User: How does a binder grip a surface where hydrophobic side chains lie among many acidic ones, covering the former without stranding the charges away from water? The target is a HicB family antitoxin from a type II toxin-antitoxin system of Eubacteriales.

Target: MKENYVYPAVFTKTEQGNIEITFLDFPEIIAEASSTDEALKTAQEALAISILGYLEEKRELPEASFLMEGVIYIQVWMPFFKNMAKEVYVRKSVTIPEWLDILAKKNSVNYSAALVKGIKSELGIEN

Starting 72-residue minibinder: QRYPNYGLDSPSFPRRAIKAARYLLRENPDDPEIQAEAERIIEDARFGRAPNEEIAVRIIELVWLARDKAAQ

Structure prediction before any mutation:
Amino acid sequence: MKENYVYPAVFTKTEQGNIEITFLDFPEIIAEASSTDEALKTAQEALAISILGYLEEKRELPEASFLMEGVIYIQVWMPFFKNMAKEVYVRKSVTIPEWLDILAKKNSVNYSAALVKGIKSELGIEN
Amino acid sequence: QRYPNYGLDSPSFPRRAIKAARYLLRENPDDPEIQAEAERIIEDARFGRAPNEEIAVRIIELVWLARDKAAQ
């Protein structure tokens, strides 16, 4: 089993001064870091989490692109990140009252964050 | 189904999701199935019609669909 993966990432400054992190080979990775000090860690975690998703779904990983310039090569060692990624988000289908859905949309509520907070509250877990 | 993504609770996630879906439109111009789903993703992200977690899953599943079609 392969344990090391290396993929090129592009770091781009946002207008808010954050660093947007994109991977040519994983267009679905949407990551942002607050500083250069955090950008490499964020890129590694985002990449590792995506790779775990591929492996769990038994999908072939893309072949890594090679670019001569404008990229930072991100290495992940999967045994380390498998332990770190134990708090991986899962998809859940839920239904809510229509009146609440309308209000949530008007106020740009993040449903996933709200659901996690609600479940933690029911369990007595603080974060 | 385990499909994590980073920054799901960030206020910038919908904008970045639209960017990813537009990439899929550009890279798959002749595929009506991909075109239709990418357009639905953009609309849902823009107008808050789906949770960010659902949008993230739909994006990766669309990436996988595009790769499956390219391998044929």
């Amino acid at each position: 089993m392969k344990e090391n993966y290396v993929y090129p990432a592009v770091f781009t400054k946002t207008e808010q001064g954050n660093i947007e992190i994109t991977f040519l080979d994983f267009p679905e990775i949407i990551a942002e870091a607050s500083s250069t000090d955090e950008a490499l860690k964020t890129a590694q975690e985002a990449l590792a989490i995506s790779i775990l998703g591929y492996l769990e779904e038994k999908r072939e990983l893309p072949e890594a692109s090679f670019l001569m310039e404008g990229v930072i090569y991100i290495q992940v060692w999967m045994p380390f990140f498998k332990n770190m990624a134990k708090e991986v988000y899962v998809r859940k289908s839920v239904t809510i009252p229509e009146w609440l859905d309308i209000l949530a949309k008007k106020n740009s509520v993040n449903y996933s964050a709200a659901l996690v907070k609600g479940i933690k509250s029911e369990l007595g877990i603080e974060n | 189904q385990r499909y994590p993504n980073y920054g799901l609770d960030s206020p910038s996630f919908p904008r970045r999701a639209i960017k990813a879906a537009r990439y899929l439109l550009r890279e798959n111009p002749d595929d009506p199935e991909i075109q239709a789903e990418a357009e639905r993703i953009i609309e849902d992200a823009r107008f808050g019609r789906a949770p960010n977690e659902e949008i993230a899953v739909r994006i990766i599943e669309l990436v996988w669909l595009a790769r499956d079609k390219a391998a044929q």

Advisor: Generally, it needs both close packing and well-placed polar partners. All structures and binding outcomes here are a model's predictions, plausible but unmeasured.

User: What is your best estimate: does Y6F/I60W strengthen, weaken or preserve binding?

Advisor: Preserves it, by this estimate. Binder loop residue Tyr6 packs against target Ala31, Thr42, Glu45 and Ala46; phenylalanine keeps that packing but loses the hydrogen bond to Glu45. In binder helix 3, Trp60 retains isoleucine's contact with target Glu28 and adds Ser50 and Gly53. The effects might offset each other. The starting design remains the baseline.

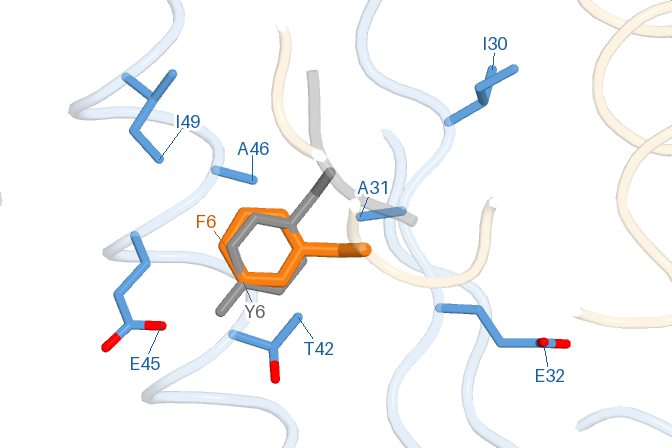
Y6F near target Ala31, Thr42, Glu45 and Ala46, with the old side chain gray, the new orange and target residues blue. Each close-up shows one of several predicted models, with close polar atoms joined by dashes; the text counts only contacts that most of the models share.

User: Classify L8M as affinity-enhancing, affinity-reducing or neutral.

Advisor: Affinity-enhancing, as predicted. The backbone of binder loop residue Leu8 hydrogen-bonds to target Asn110, whereas Met8 has no lasting partner. Binder Ala20 gains contact with target Ile30, but the contacts hardly explain the improvement. L8M joins the baseline.

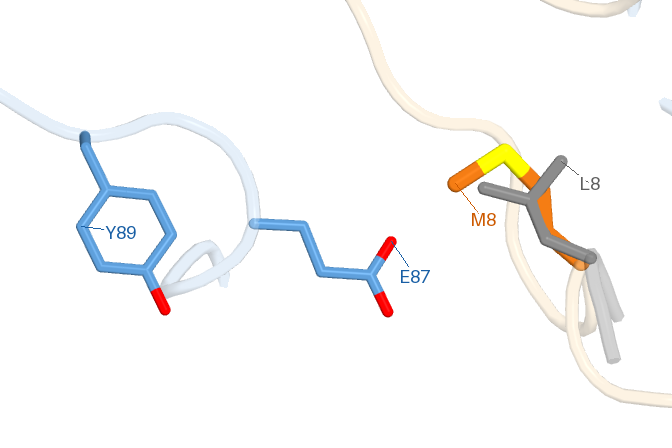
L8M with target Glu87 and Tyr89.

User: Is the F13Y candidate a stronger or weaker binder than the baseline?

Advisor: Neither, it is modelled as about on par. In this background, neither ring at this helix 1 position steadily touches the target. The binder shifts, its Asn5 losing a hydrogen bond to target Glu28, while its Arg67 gains packing against target Tyr54 and its Ile60 loses it. Phe13 stays.

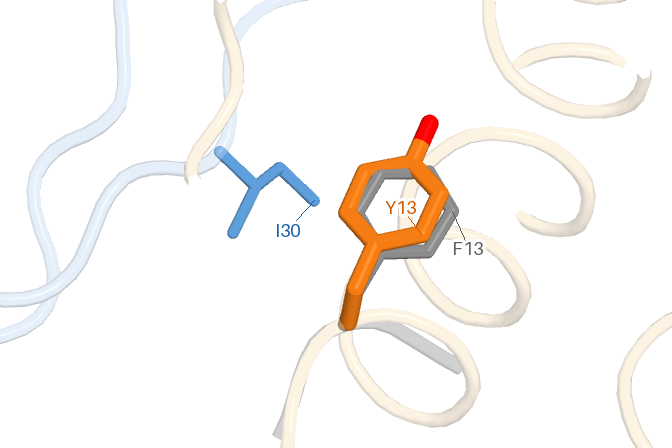
F13Y with target Ile30.

User: True or false: with K19M, the binder no longer binds as well as the baseline.

Advisor: True, it is predicted to bind less well. Lys19 in binder helix 1 lies against target Glu20 and forms a salt bridge with it. Uncharged methionine does neither, which probably accounts for the decline, although other contacts also rearrange. Lys19 stays.

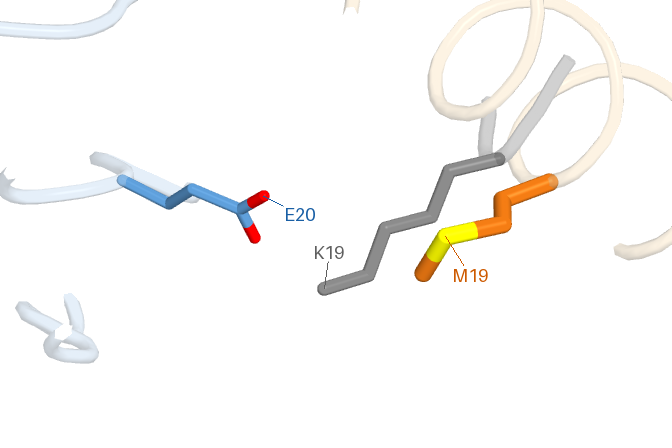
K19M with target Glu20.

User: What is your verdict on A17F/D68W: a help, a hindrance or neither?

Advisor: A major hindrance to predicted binding. Binder Ala17, in helix 1, has no persistent target contact, while Asp68, in helix 3, pairs with target Arg59. The candidate adds two bulky rings and removes that negative charge. It cannot be placed reliably on the target, so neither change can be singled out, and both are dropped.

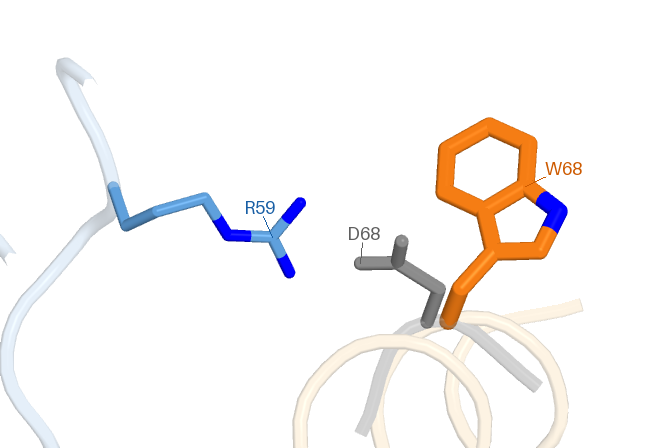
D68W with target Arg59, the candidate laid onto the baseline's pose.

User: Would you estimate that Y6M/I59V strengthens, weakens or preserves binding?

Advisor: Weakens it greatly, by this estimate. Binder Tyr6 rests against target Thr42, Glu45, Ala46 and Ile49, and binder Ile59, in helix 3, against target Glu28. Losing the ring and its hydroxyl while shortening the isoleucine may undermine both patches, but the candidate's placement is too uncertain to tell. The baseline stands.

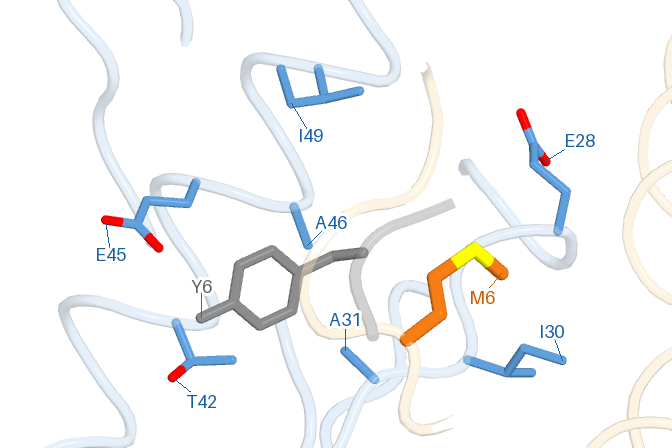
Y6M with target Thr42, Glu45, Ala46 and Ile49.

User: How would you classify the effect of P4V/K19R on affinity?

Advisor: Affinity-reducing, as computed. Binder loop residue Pro4 contacts target Val88, whereas Val4 only grazes target Ile49. Binder Arg19 keeps the salt bridge to target Glu20 but loses lysine's packing, and binder Tyr6 loses contact with target Ala46. This pair alone cannot show which change is responsible, and it is set aside.

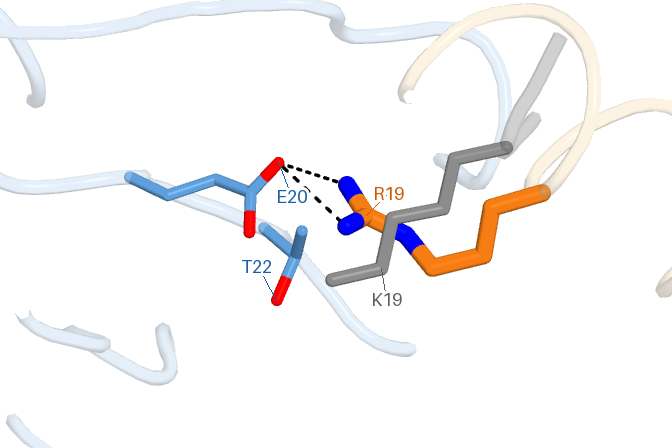
K19R with target Glu20 and Thr22.

User: Is A17L a stronger or weaker binder than the baseline?

Advisor: Weaker, in the prediction. Unlike alanine, binder Leu17 reaches target Ile30, but binder Ala20 loses its contact there. Binder Asn5 and Arg15 also lose their polar links to target Glu28 and Glu32, respectively. The added bulk seems to disturb more than it contributes, so Ala17 stays.

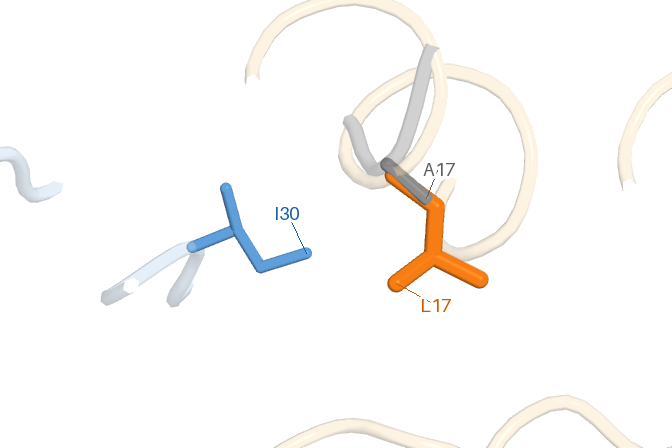
A17L with target Ile30, the old binder laid onto the new pose.

User: True or false: with Y6F alone, binding falls below the baseline.

Advisor: True, it is expected to bind less well. The binder's ring still meets target Thr42, Ala46 and Ile49, but loses both packing and the hydrogen bond with Glu45, suggesting the hydroxyl is useful. I60W may have compensated earlier, though that candidate also lacked L8M. Tyr6 stays.

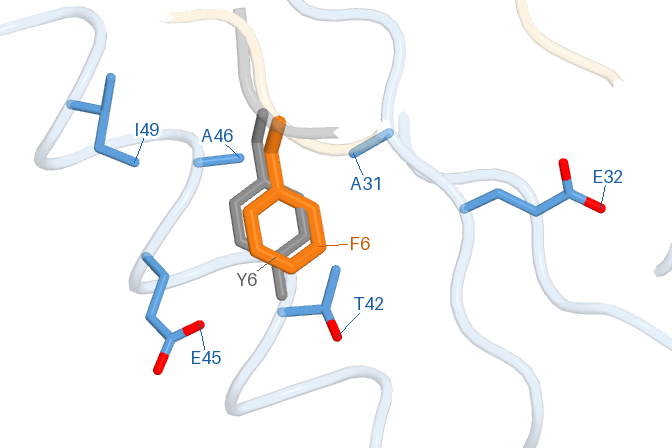
Y6F with target Thr42, Glu45, Ala46 and Ile49.

User: Is S10L/R16Q a help, a hindrance or neither?

Advisor: A large help to predicted binding. Binder loop residue Ser10 has no regular partner, while Leu10 packs against target Ala31 and Glu32. In helix 1, binder Arg16 hydrogen-bonds to the backbone of target Ile30 and forms a salt bridge with Glu32. Glutamine gives up both, but hydrogen-bonds to Glu32 and lies against target Glu20 and Ile30.

Binder Gly7 also gains a backbone-to-backbone hydrogen bond with target Ile30, so the loop may now fit this strand edge more closely. Neither change can take sole credit, and both enter the baseline.

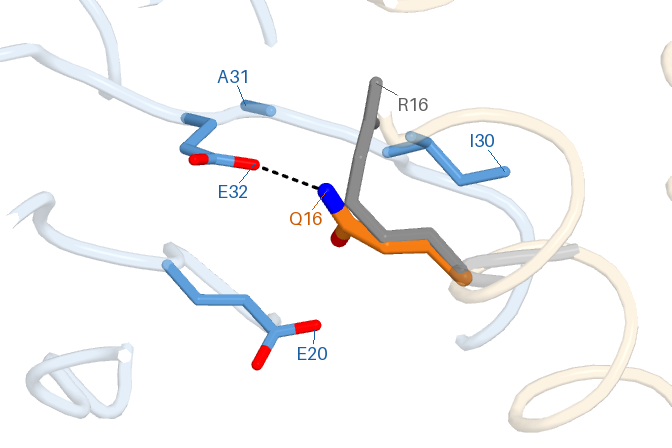
R16Q with target Glu20, Ile30, Ala31 and Glu32, the old binder laid onto the new pose.

User: By your estimate, does P4V alone strengthen, weaken or preserve binding?

Advisor: Strengthens it, by this estimate. Binder Pro4 now just brushes target Ile49, and valine lightly touches both Ile49 and Ser50, while binder Tyr3 leaves target Gly53. Such faint contacts explain little. The earlier decline with P4V/K19R could reflect K19R or the different background. P4V is carried forward.

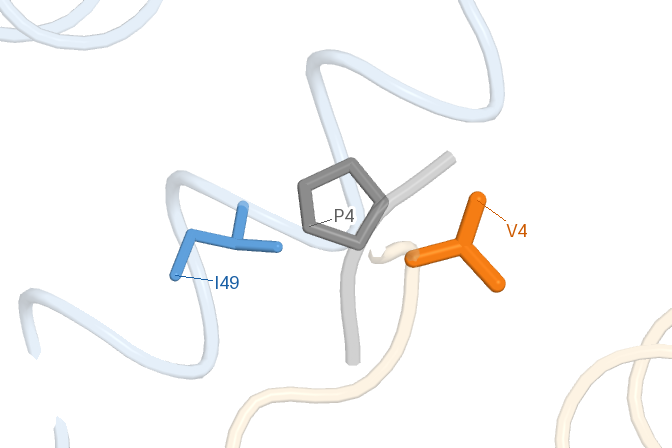
P4V with target Ile49.

User: Classify L10Y as affinity-enhancing, affinity-reducing or neutral.

Advisor: Strongly affinity-reducing, as modelled. Tyrosine contacts target Ala31 and Glu32 as leucine does, but the backbone bond between binder Gly7 and target Ile30 disappears. The larger ring may hold the loop away from the strand. Leu10 stays.

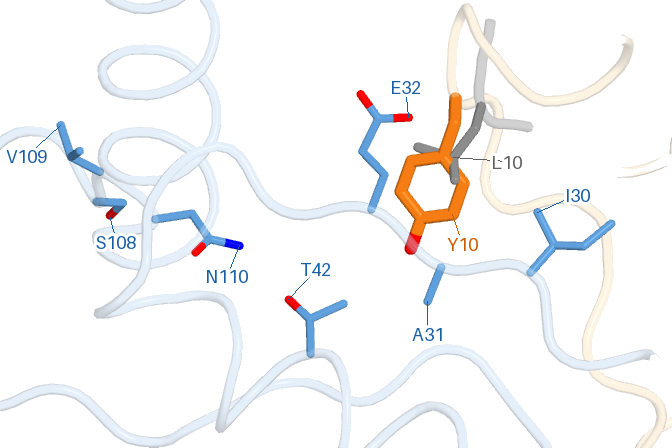
L10Y with target Ile30, Ala31 and Glu32.

User: Does W64F make a stronger or weaker binder than the baseline?

Advisor: Much weaker, by prediction. Trp64 in binder helix 3 spans target Tyr54, Glu57 and Arg59. Phenylalanine no longer reaches Glu57, and binder Ile60 loses contact with target Tyr54. The broader indole probably covers this patch better, and Trp64 stays.

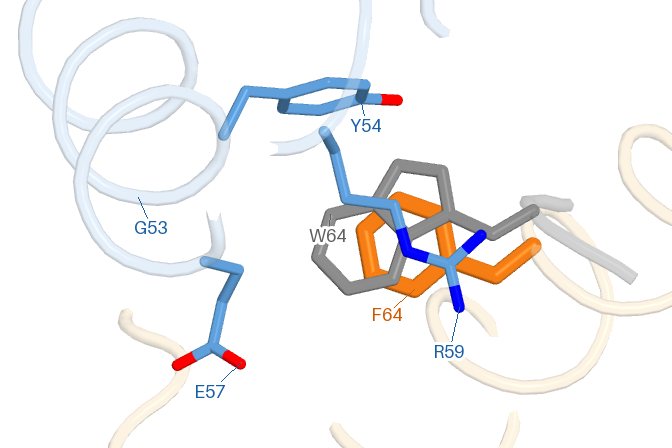
W64F with target Gly53, Tyr54, Glu57 and Arg59.

User: True or false: W64D no longer binds as well as the baseline.

Advisor: True, its computed binding is far poorer, with no dependable bound arrangement. Aspartate could in principle pair with target Arg59, but it removes the aromatic surface and might repel target Glu57. The baseline is unchanged.

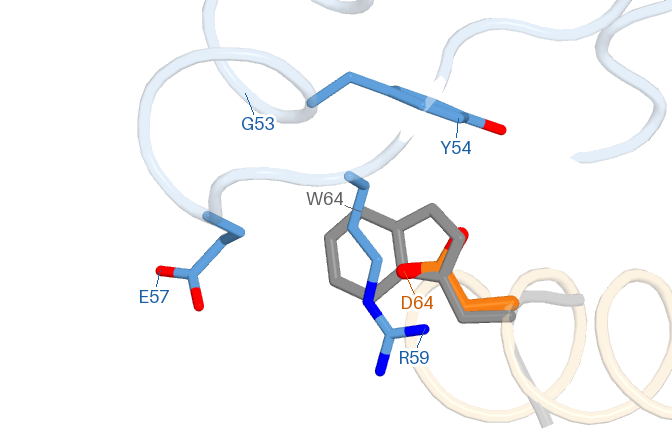
W64D with target Tyr54, Glu57 and Arg59, the candidate laid onto the baseline's pose.

User: Your verdict on A20L: a help, a hindrance or neither?

Advisor: A severe hindrance, in the prediction. Ala20 in binder helix 1 only skims target Pro27, while leucine presses against Pro27 and Glu28. Added contact does not itself explain the decline, though a bulky nonpolar group might crowd this loop or shield its acid from water. Ala20 stays.

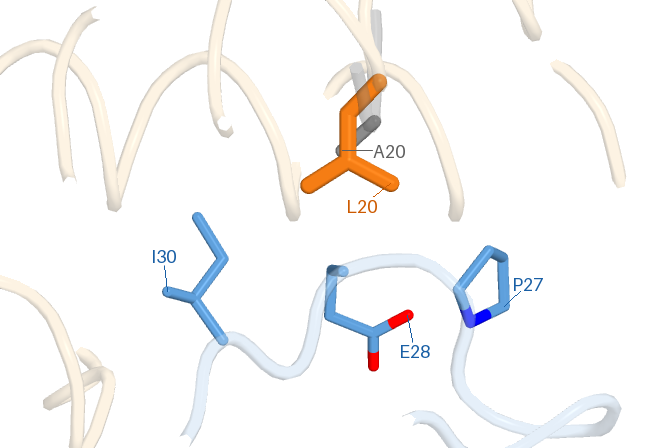
A20L with target Pro27, Glu28 and Ile30.

User: Do you expect A20S to strengthen, weaken or preserve binding?

Advisor: To preserve it, by this estimate. Serine replaces alanine's light touch with a hydrogen bond to the backbone of target Pro27. Its small size seems tolerated, but the bond may only repay the cost of taking water from the hydroxyl. The baseline keeps alanine.

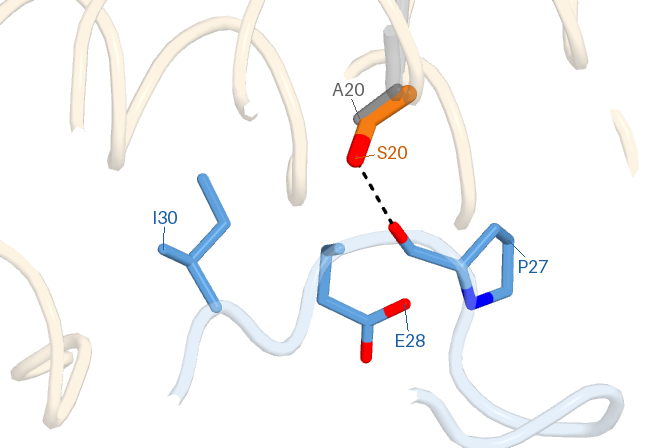
A20S with target Pro27, Glu28 and Ile30.

User: Is N5E affinity-enhancing, affinity-reducing or neutral?

Advisor: Affinity-reducing, as predicted. Binder loop residue Asn5 hydrogen-bonds to the target backbone at Glu28 and Ile30. Glutamate loses both bonds and scarcely reaches target Ile49, plausibly because its side chain lacks the amide donor and brings negative charge to an acidic region. Asn5 stays.

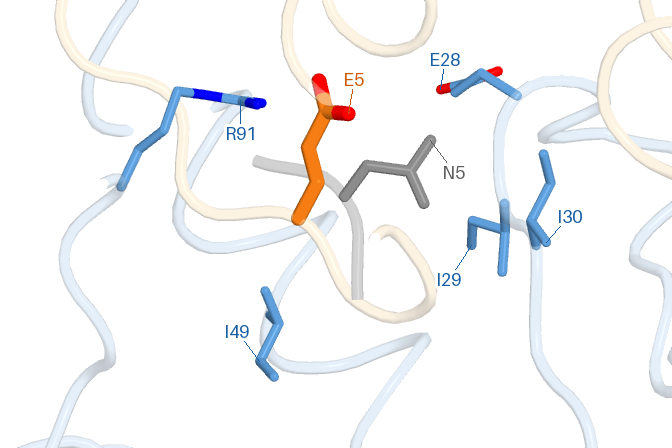
N5E with target Glu28, Ile30 and Ile49.

User: Which design is best overall, and what does this target want?

Advisor: The P4V/L8M/S10L/R16Q design, predicted to bind far better than the start: QRYVNYGMDLPSFPRQAIKAARYLLRENPDDPEIQAEAERIIEDARFGRAPNEEIAVRIIELVWLARDKAAQ

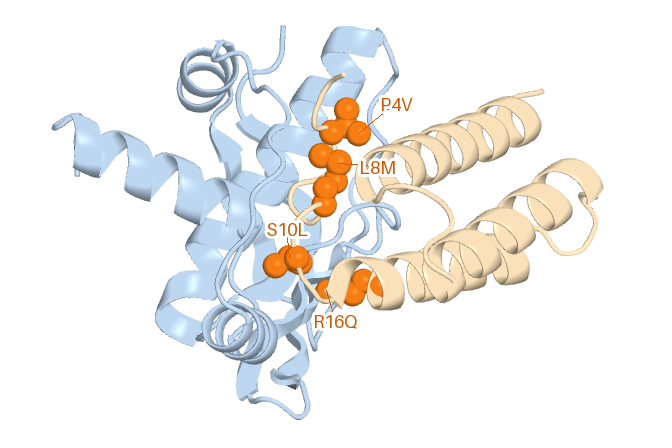
The final complex, with the target pale blue, the binder pale orange and side chains that differ from the start as orange spheres.

The predictions favor a binder loop fitted along target residues 28 to 32, with Asn5's amide and Gly7's backbone supplying hydrogen bonds and Leu10 supplying aliphatic packing. Binder Tyr6 covers the target helix from Thr42 to Ile49, although its hydrogen bond to Glu45 is absent from the final model. Binder Val4 and Met8 are favored for unclear reasons.

In helix 1, they favor Gln16 alongside Leu10, lysine at 19 facing target Glu20, and a small residue at 20. In helix 3, they favor tryptophan at 64 against target Tyr54, Glu57 and Arg59, with binder Asp68 retaining its salt bridge to that arginine.

They disfavor extra bulk at binder positions 17 and 20, tyrosine at 10, glutamate at 5, losing the charge at 19 and shrinking Trp64.